Researcher: The target is the dehydratase FabZ from Magnetococcus marinus: MSTDPISLQEIMSFLPHRYPFLLIDRIVEVEQGKRILAIKNVSFNEPHFQGHFPDHPVMPGVLILEAMAQAGALLAGYTDPDSVRGQLVYFMAIDKARFRKPVLPGHQLNIEMTLLKRRREVWRFGGKAMVDGEVACEAEVMAMTRKREESHE

The starting design is a 68-residue minibinder: GRFETEVRVNGERYVLELTDEVLRIRHGDEVRTFPVADMPLLPMARDQDPDRHEHMASLFAFFYAIRR

This is the structural model for those sequences.
């Protein structure tokens, strides 16, 4: 079974995050300007399980929110690649966060994010992370991109 | 080095200052300080291109700190 290196390479072209902070493994589908469906596989060998918790490994809620924000940034990248590719992504606000069930090693997070509003470099997304069709986390995230390239030769 | 940024959580503004040793969180007039040493993933985040990821490292440290 082959991996999808082109898919990961595309993700890496939009997100500056690298190991162990790049959480999105695959993009399942993107509806430009509207929504994205992405996947985070949760494995017991991830570094955050070392201290969270020794007899009860649970993915930290903050990392679920981070994965959702990365999916939102990817939606922004596919919606306006010239404004997003190779840029830094700032998370400016998180609202209405709710954690409904624990996420455990062996789970696959299905992350659906919808573009709620965009104004120039500021983006607002809403959505959810699901395991087996059930919501584990919901939130709204506001992010800003910062351009690094002023010219191109 | 130090890096400063801000985040809004449920409408409340938090100013984050991340140094090599501490995260300082200012919320209104209150300042809380958390040791970076208690954040096991943070050194790896800062070893990447710091200019590109310093805001993200600050947010990660912030959310790690406030969960406890």
């Amino acid at each position: 079974m082959s991996t999808d290196p082109i898919s990961l390479q595309e993700i890496m072209s939009f997100l500056p995050h690298r190991y162990p902070f790049l959480l999105i493994d695959r993009i399942v589908e993107v509806e430009q300007g509207k929504r994205i469906l992405a996947i985070k596989n949760v494995s017991f060998n991830e570094p955050h399980f070392q201290g969270h918790f020794p007899d009860h490994p649970v993915m930290p809620g903050v990392l679920i929110l981070e994965a959702m924000a990365q999916a939102g940034a990817l939606l922004a990248g596919y919606t306006d690649p010239d404004s997003v590719r190779g840029q830094l992504v700032y998370f400016m606000a998180i609202d209405k966060a709710r954690f409904r069930k624990p996420v455990l090693p062996g789970h696959q997070l299905n992350i659906e994010m919808t573009l709620l509003k965009r104004r120039r470099e500021v983006w607002r997304f809403g959505g959810k992370a699901m395991v087996d069709g059930e919501v584990a986390c919901e939130a709204e995230v506001m992010a800003m991109t910062r351009k690094r390239e002023e010219s191109h030769e | 080095g130090r890096f400063e940024t801000e985040v809004r959580v449920n409408g409340e503004r938090y100013v984050l200052e991340l140094t090599d040793e501490v995260l300082r969180i200012r919320h209104g007039d209150e300042v809380r300080t958390f040791p970076v040493a208690d954040m096991p993933l943070l050194p790896m985040a800062r070893d990447q291109d710091p200019d590109r990821h310093e805001h993200m490292a600050s947010l990660f440290a912030f959310f790690y700190a406030i969960r406890r």

Where do they meet?

Modeller: A binder strand pairs with the target's strand at M92 and I94, while two helices cover a largely nonpolar surface including target F21, V62 and F91. All structures and binding changes here are predicted, not measured.

Researcher: The first trial swaps binder A to L at position 45, D to Y at 51, L to I at 59 and R to T at 68. A45 touches target F21, D51 grazes L88 and R148, L59 meets F91, and R68 has no steady partner. I only have budget for improved binding. Does this qualify?

Modeller: It doesn't; predicted binding is flat, so the start stays. The pose shifts: L45 keeps target F21, Y51 reaches P16, and I59 only brushes F91 and nearby residues. Gains and losses may cancel.

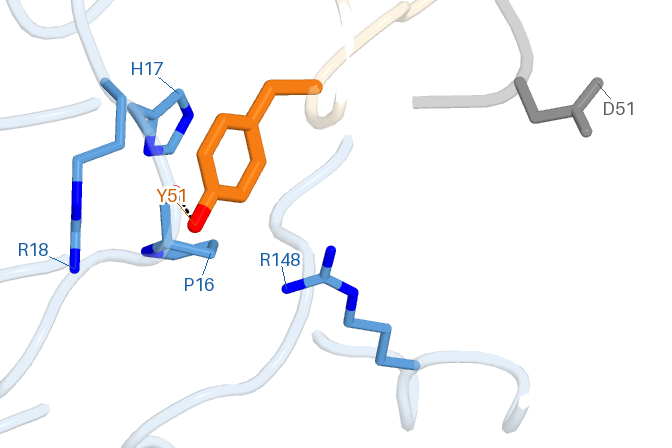
D to Y at position 51 near target P16 and R148, with the old binder laid onto the new pose (old side chain gray, new orange, target blue). Here and below, any dashes link polar atoms that lie close in one sampled model; the text goes by what most predictions agree on, which may be fewer bonds.

Researcher: Take R to W at position 8, H to D at 53 and H to M at 55. R8 pairs with target M92 and I94, H53 lacks steady contact, and H55 touches Y90 and hydrogen-bonds to F91's backbone. A weaker or stronger partner?

Modeller: Weaker, the prediction suggests, with no reliable pose. One possible cause is that methionine cannot replace histidine's hydrogen bond.

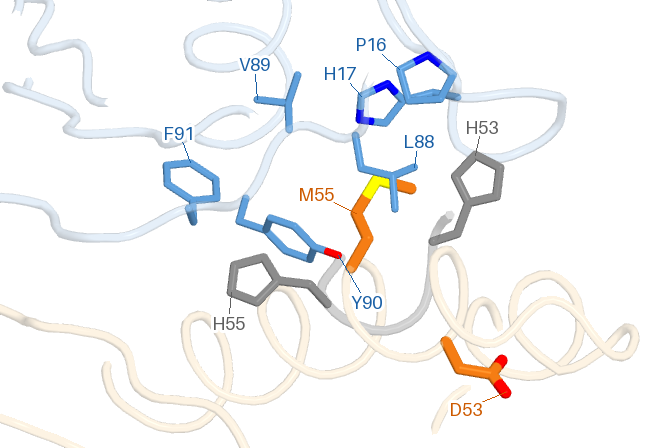
H to M at position 55 and H to D at 53, near target Y90 and F91.

Researcher: Consider L to E at position 41, M to Q at 44, F to N at 60 and F to Y at 63. L41 covers target F21, P47 and H48; M44 meets P20; F60 meets L63; F63 touches V62 and I94. A gain or a loss?

Modeller: A predicted loss, and the binder's placement is uncertain. Every swap adds polarity against nonpolar target residues, which probably makes burial costlier.

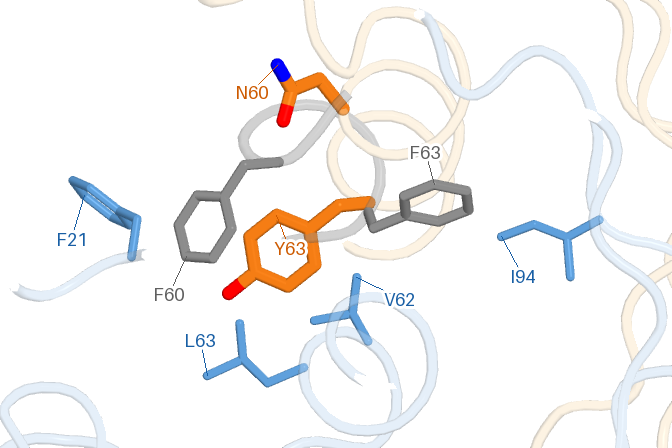
F to Y at position 63 and F to N at 60, near target V62, L63 and I94.

Researcher: Binder R52 lies against target L88, near the like-charged R148, and F60 against target L63. After R to K at position 52 and F to E at 60, how well does it bind?

Modeller: Less well, by prediction, with no clear pose. Lysine keeps the charge, so I suspect the carboxylate facing a nonpolar patch.

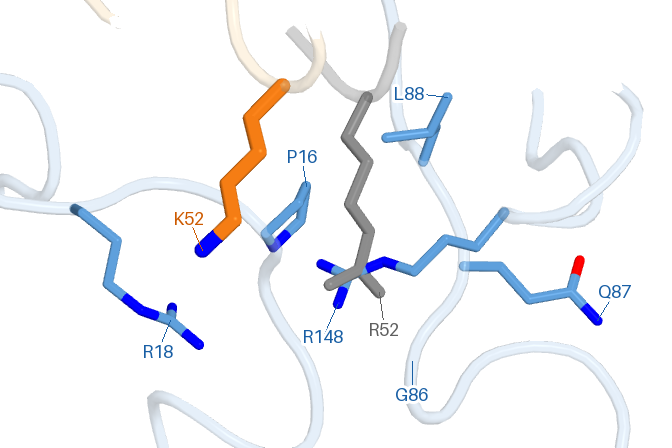
R to K at position 52, near target L88 and R148.

Researcher: Do R to D at position 52, H to E at 55 and F to E at 63 earn a place in my budget? The old residues touch target L88, Y90 and F91, and V62 and I94, respectively.

Modeller: They don't; computed binding goes down. Without a dependable pose, I can't tell which of the new acids is responsible.

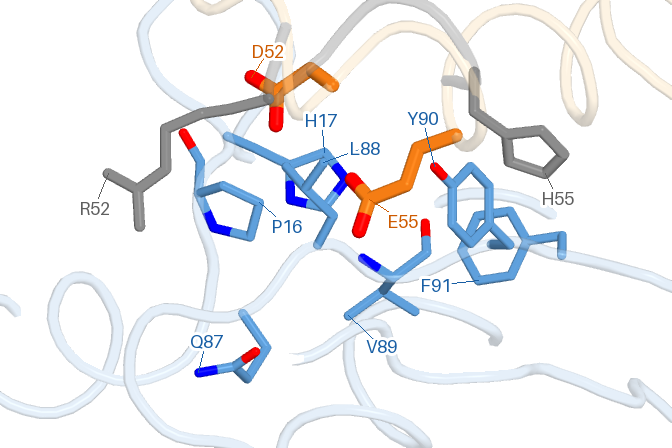
R to D at position 52 and H to E at 55, laid onto the earlier pose near target L88 and Y90.

Researcher: Next is Q to V at position 48, H to F at 53 and H to R at 55. Q48 skims target Y19, P20 and F21, H53 is free, and H55 holds Y90 and F91. Weaker or stronger?

Modeller: Weaker, as modelled, and the pose is unresolved. Arginine can donate hydrogen bonds, but may be too long for histidine's place.

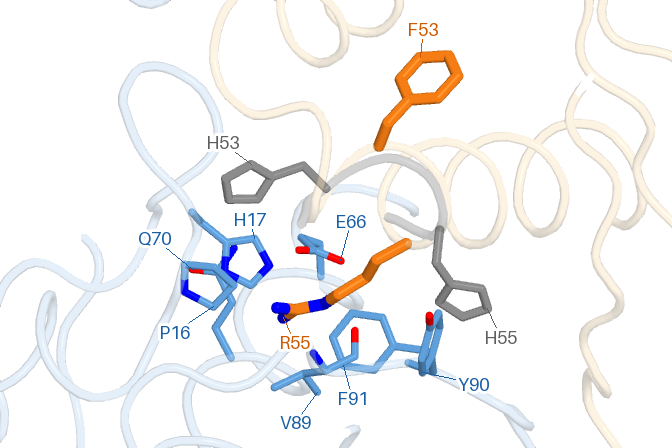
H to R at position 55 and H to F at 53, laid onto the earlier pose near target E66, Y90 and F91.

Researcher: How about N to Y at position 10, G to A at 11, A to L at 45 and R to S at 52? N10 hydrogen-bonds with target I94, D95 and K96, G11 grazes D95, A45 meets F21, and R52 meets L88. Gain or loss?

Modeller: Seemingly a loss, with no trustworthy placement predicted. Asparagine and glycine favor tight turns, so replacing them may distort the binder's loop.

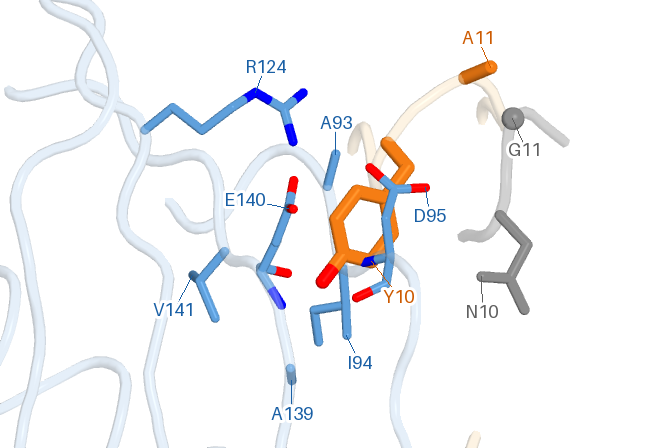
N to Y at position 10 and G to A at 11, laid onto the earlier pose near target I94 and D95.

Researcher: How well does it bind after H to E at position 53, H to L at 55 and R to L at 67? H53 has no regular partner, H55 engages target Y90 and F91, and R67 just reaches target H52.

Modeller: Probably less well; the prediction settles on no firm pose. Leucine's side chain cannot hydrogen-bond to target F91, which may matter.

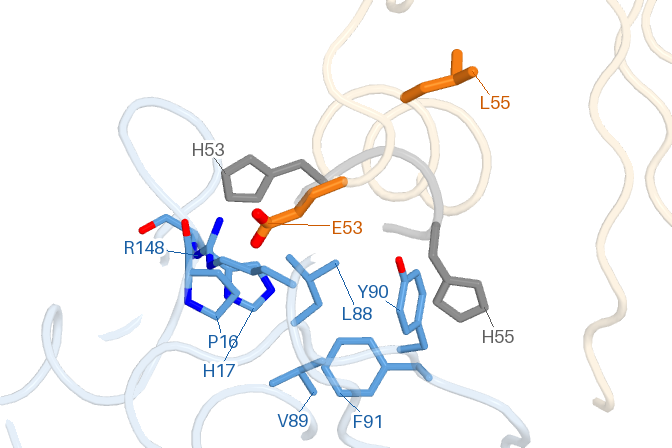
H to E at position 53 and H to L at 55, near target Y90 and F91.

Researcher: Take M to D at position 44, H to V at both 53 and 55, and F to Y at 60. M44 touches target P20, H53 nothing steadily, H55 Y90 and F91, and F60 L63. Does this qualify?

Modeller: It doesn't; expected binding falls, and the pose is doubtful. Aspartate plausibly suits the target's proline ring poorly, and valine lacks histidine's reach and polarity.

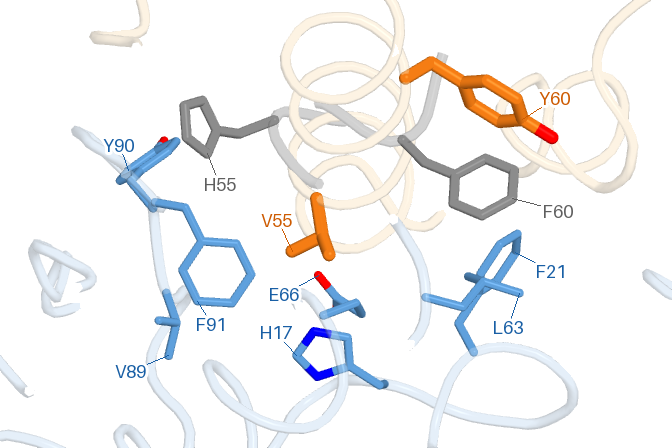
H to V at position 55 and F to Y at 60, laid onto the earlier pose near target L63 and F91.

Researcher: Now R to M at position 8 and F to E at 63. R8 pairs with the target strand and touches A93; F63 rests on target V62 and I94. Weaker or stronger?

Modeller: Far stronger, by prediction, making this the best design so far. M8 keeps the strand contacts. E63 hydrogen-bonds to the backbone of target G61 and V62 and touches F99, as binder I66 and R67 now do. Backbone amides at a helix's start can welcome a carboxylate, which may help, though neither swap is isolated.

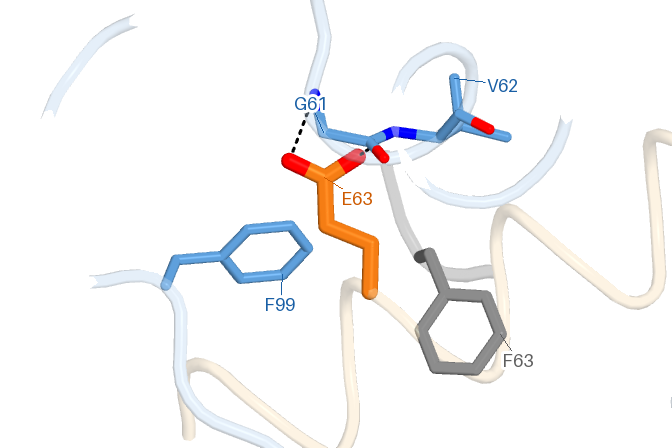
F to E at position 63 near target G61, V62 and F99, with the old binder laid onto the new pose.

Researcher: From there, take M to E at position 8, F to H at 60 and I to L at 66. M8 lies along the target strand at A93, F60 meets V62, and I66 touches I94, A97 and F99. Gain or loss?

Modeller: A large predicted loss, leaving no credible pose. Added polarity beside target A93 and V62 could be responsible, as could leucine's different branching.

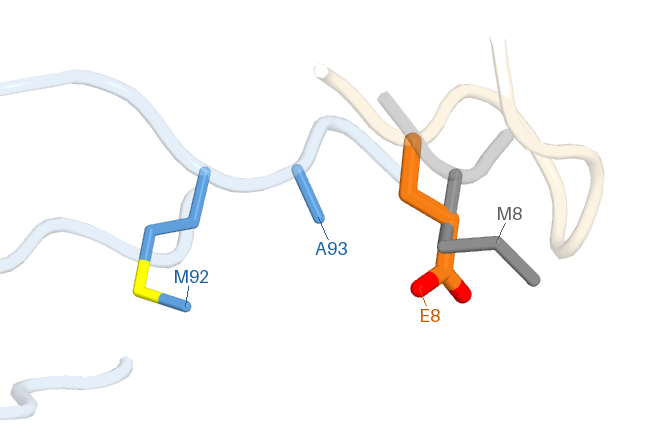
M to E at position 8, near target M92 and A93.

Researcher: And after M to G at position 44, A to L at 45, E to P at 63 and I to V at 66? The first two old residues share target F21, and the others F99, with E63 also bonding to G61 and V62.

Modeller: It is expected to bind far less well, with its placement unclear. Glycine and proline probably destabilize the binder's helices.

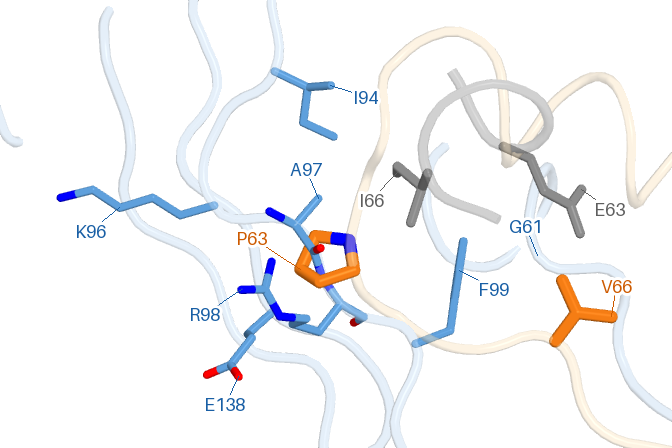
I to V at position 66 and E to P at 63, laid onto the earlier pose near target G61 and F99.

Researcher: Consider R to V at position 52, F to I at 62 and E to V at 63. R52 now bonds to target H17 and touches F21, F62 covers F91 through I94, and E63 bonds to G61 and V62. Worth my budget?

Modeller: Yes; predicted binding goes up, and this becomes the best design so far. V52 touches target H17, I62 touches I94, and V63 meets V62 and F99. Binder D49 and M56 gain target P16 and E66, respectively. Nonpolar packing may compensate for the lost hydrogen bonds.

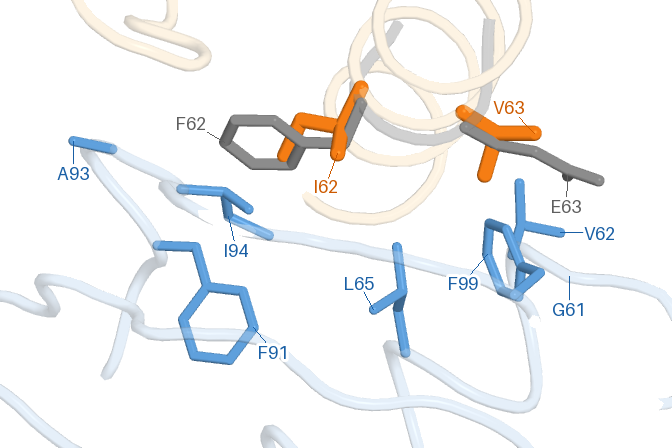
E to V at position 63 and F to I at 62, near target V62, I94 and F99.

Researcher: On that design, swap M to R at position 8, I to F at 62 and V to E at 63. M8 touches target A93, I62 touches I94, and V63 touches V62 and F99. Weaker or stronger?

Modeller: Far weaker, as computed. R8 keeps the strand pairing and F62 adds target F91 and A93, but E63 only touches V62, without its earlier hydrogen bonds. Binder H55 also loses its bond to target F91. An unsatisfied carboxylate may be the cost.

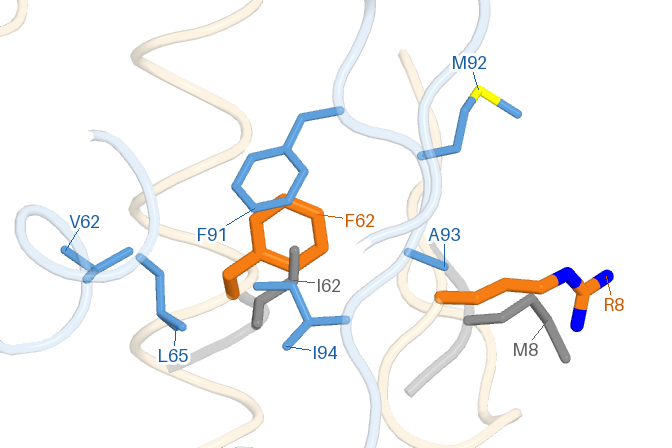
M to R at position 8 and I to F at 62, near target F91, A93 and I94.

Researcher: What of A to W at position 45 and H to W at 55? A45 meets target F21; H55 touches Y90 and bonds to E66 and F91. Gain or loss, in your view?

Modeller: A large modelled loss. W45 touches target P20 and F21. W55 spreads over F21 and V89 through F91, keeping the E66 bond but losing that to F91. Binder L41 and M44 lose target F21, and Q48 its bond to R18, so the big rings may crowd out their neighbors.

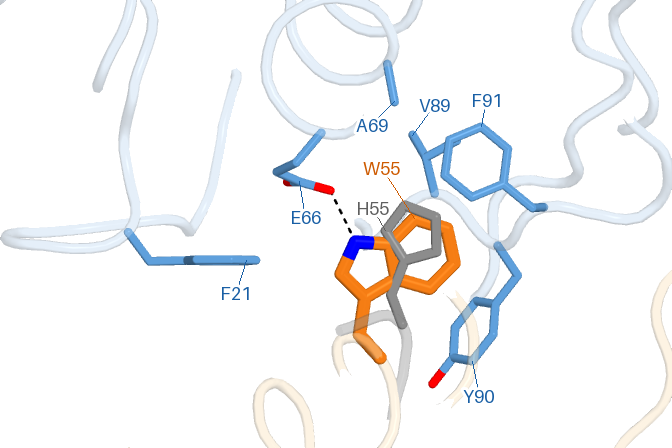
H to W at position 55, near target F21, E66, Y90 and F91.

Researcher: How does it bind after N to G at position 10, V to R at 52, M to Y at 56 and R to A at 67? N10 bonds to target I94 through K96; V52 touches H17; M56 meets F21, L63 and E66; R67 meets F99.

Modeller: Far less well, the prediction says, without a convincing pose. Glycine may loosen the loop, and tyrosine may not fit where flexible methionine does.

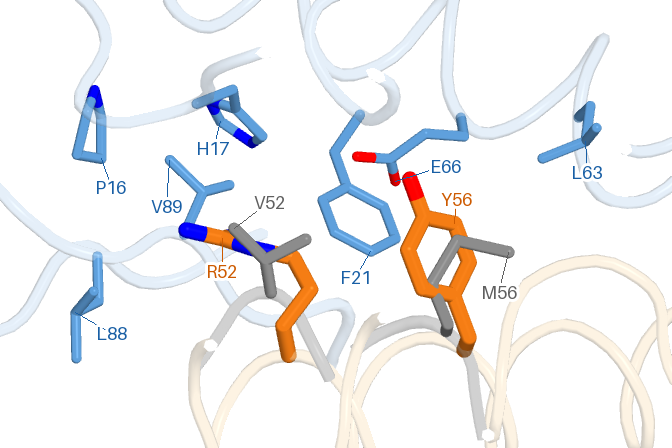
M to Y at position 56 and V to R at 52, near target H17, F21 and L63.

Researcher: Take M to R at position 8, V to L at 52, S to V at 58 and I to F at 62. M8 touches target A93, V52 touches H17, S58 hydrogen-bonds to Y90, and I62 meets I94. Does this qualify?

Modeller: It qualifies; predicted binding rises sharply, so all four carry forward. R8 keeps the strand pairing, L52 reaches target F21, V58 lies against Y90, and F62 covers L65, F91, A93 and I94. R8 and F62 also appear together in a losing variant, so the gain may come from L52 and V58, or from pairing F62 with V63.

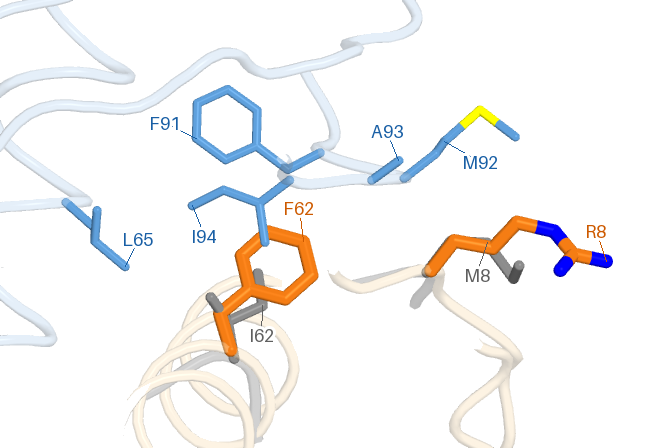
I to F at position 62 and M to R at 8, near target L65, F91 and I94.

Researcher: Then R to E at position 8, M to I at 44 and F to V at 62. R8 pairs with target M92 and I94, M44 touches F21 and P47, and F62 covers the patch around F91. Weaker or stronger?

Modeller: Weaker, by prediction. E8 keeps the pairing but sits near the like-charged target D95, I44 meets P20 and F21, and V62 loses F91 and A93. Repulsion and reduced packing could both contribute.

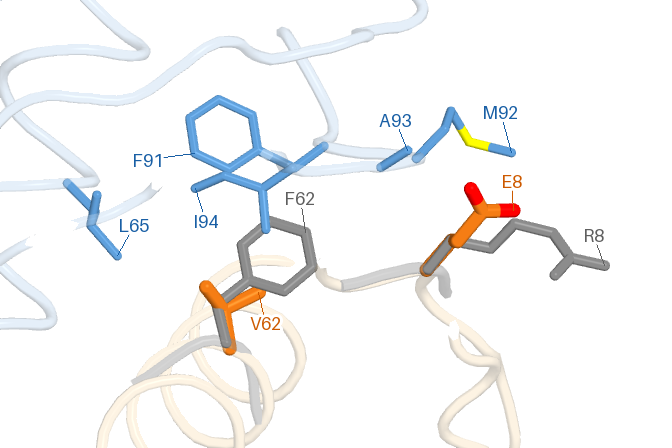
F to V at position 62 and R to E at 8, near target F91, A93 and I94.

Researcher: Which design is best overall?

Modeller: The one differing from the start by R to L at position 52, S to V at 58 and F to V at 63. It is predicted to bind far better, with a confidently modelled interface: GRFETEVRVNGERYVLELTDEVLRIRHGDEVRTFPVADMPLLPMARDQDPDLHEHMAVLFAFVYAIRR

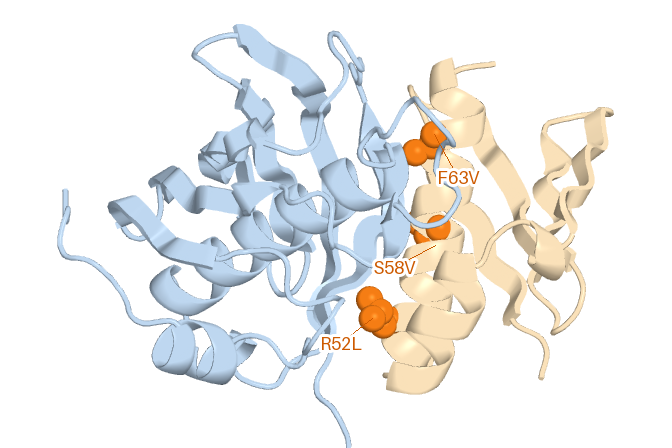
The final complex, with the target pale blue, the binder pale orange and side chains that differ from the start as orange spheres.

Researcher: What does this target want from a binder?

Modeller: The predictions favor backbone pairing from binder positions 8 and 10 to target M92 and I94, and nonpolar L41, M44, A45, L52 and M56 around target F21. They favor histidine at 55, bonding to target E66 and F91; every variant replacing it fares worse, though always alongside other swaps. Further along that helix, they favor valine at 58 against target Y90, phenylalanine at 62 over F91 and I94, and nonpolar residues at 59, 60, 63 and 66 across target V62 and F99.

Glutamate at 63 appears in a gain only where it finds backbone hydrogen bonds. With the caution due to grouped swaps, the predictions argue against acid at 8, polar replacements at 41, 44 and 60, paired tryptophans at 45 and 55, and glycine or proline swapped into the contact helices.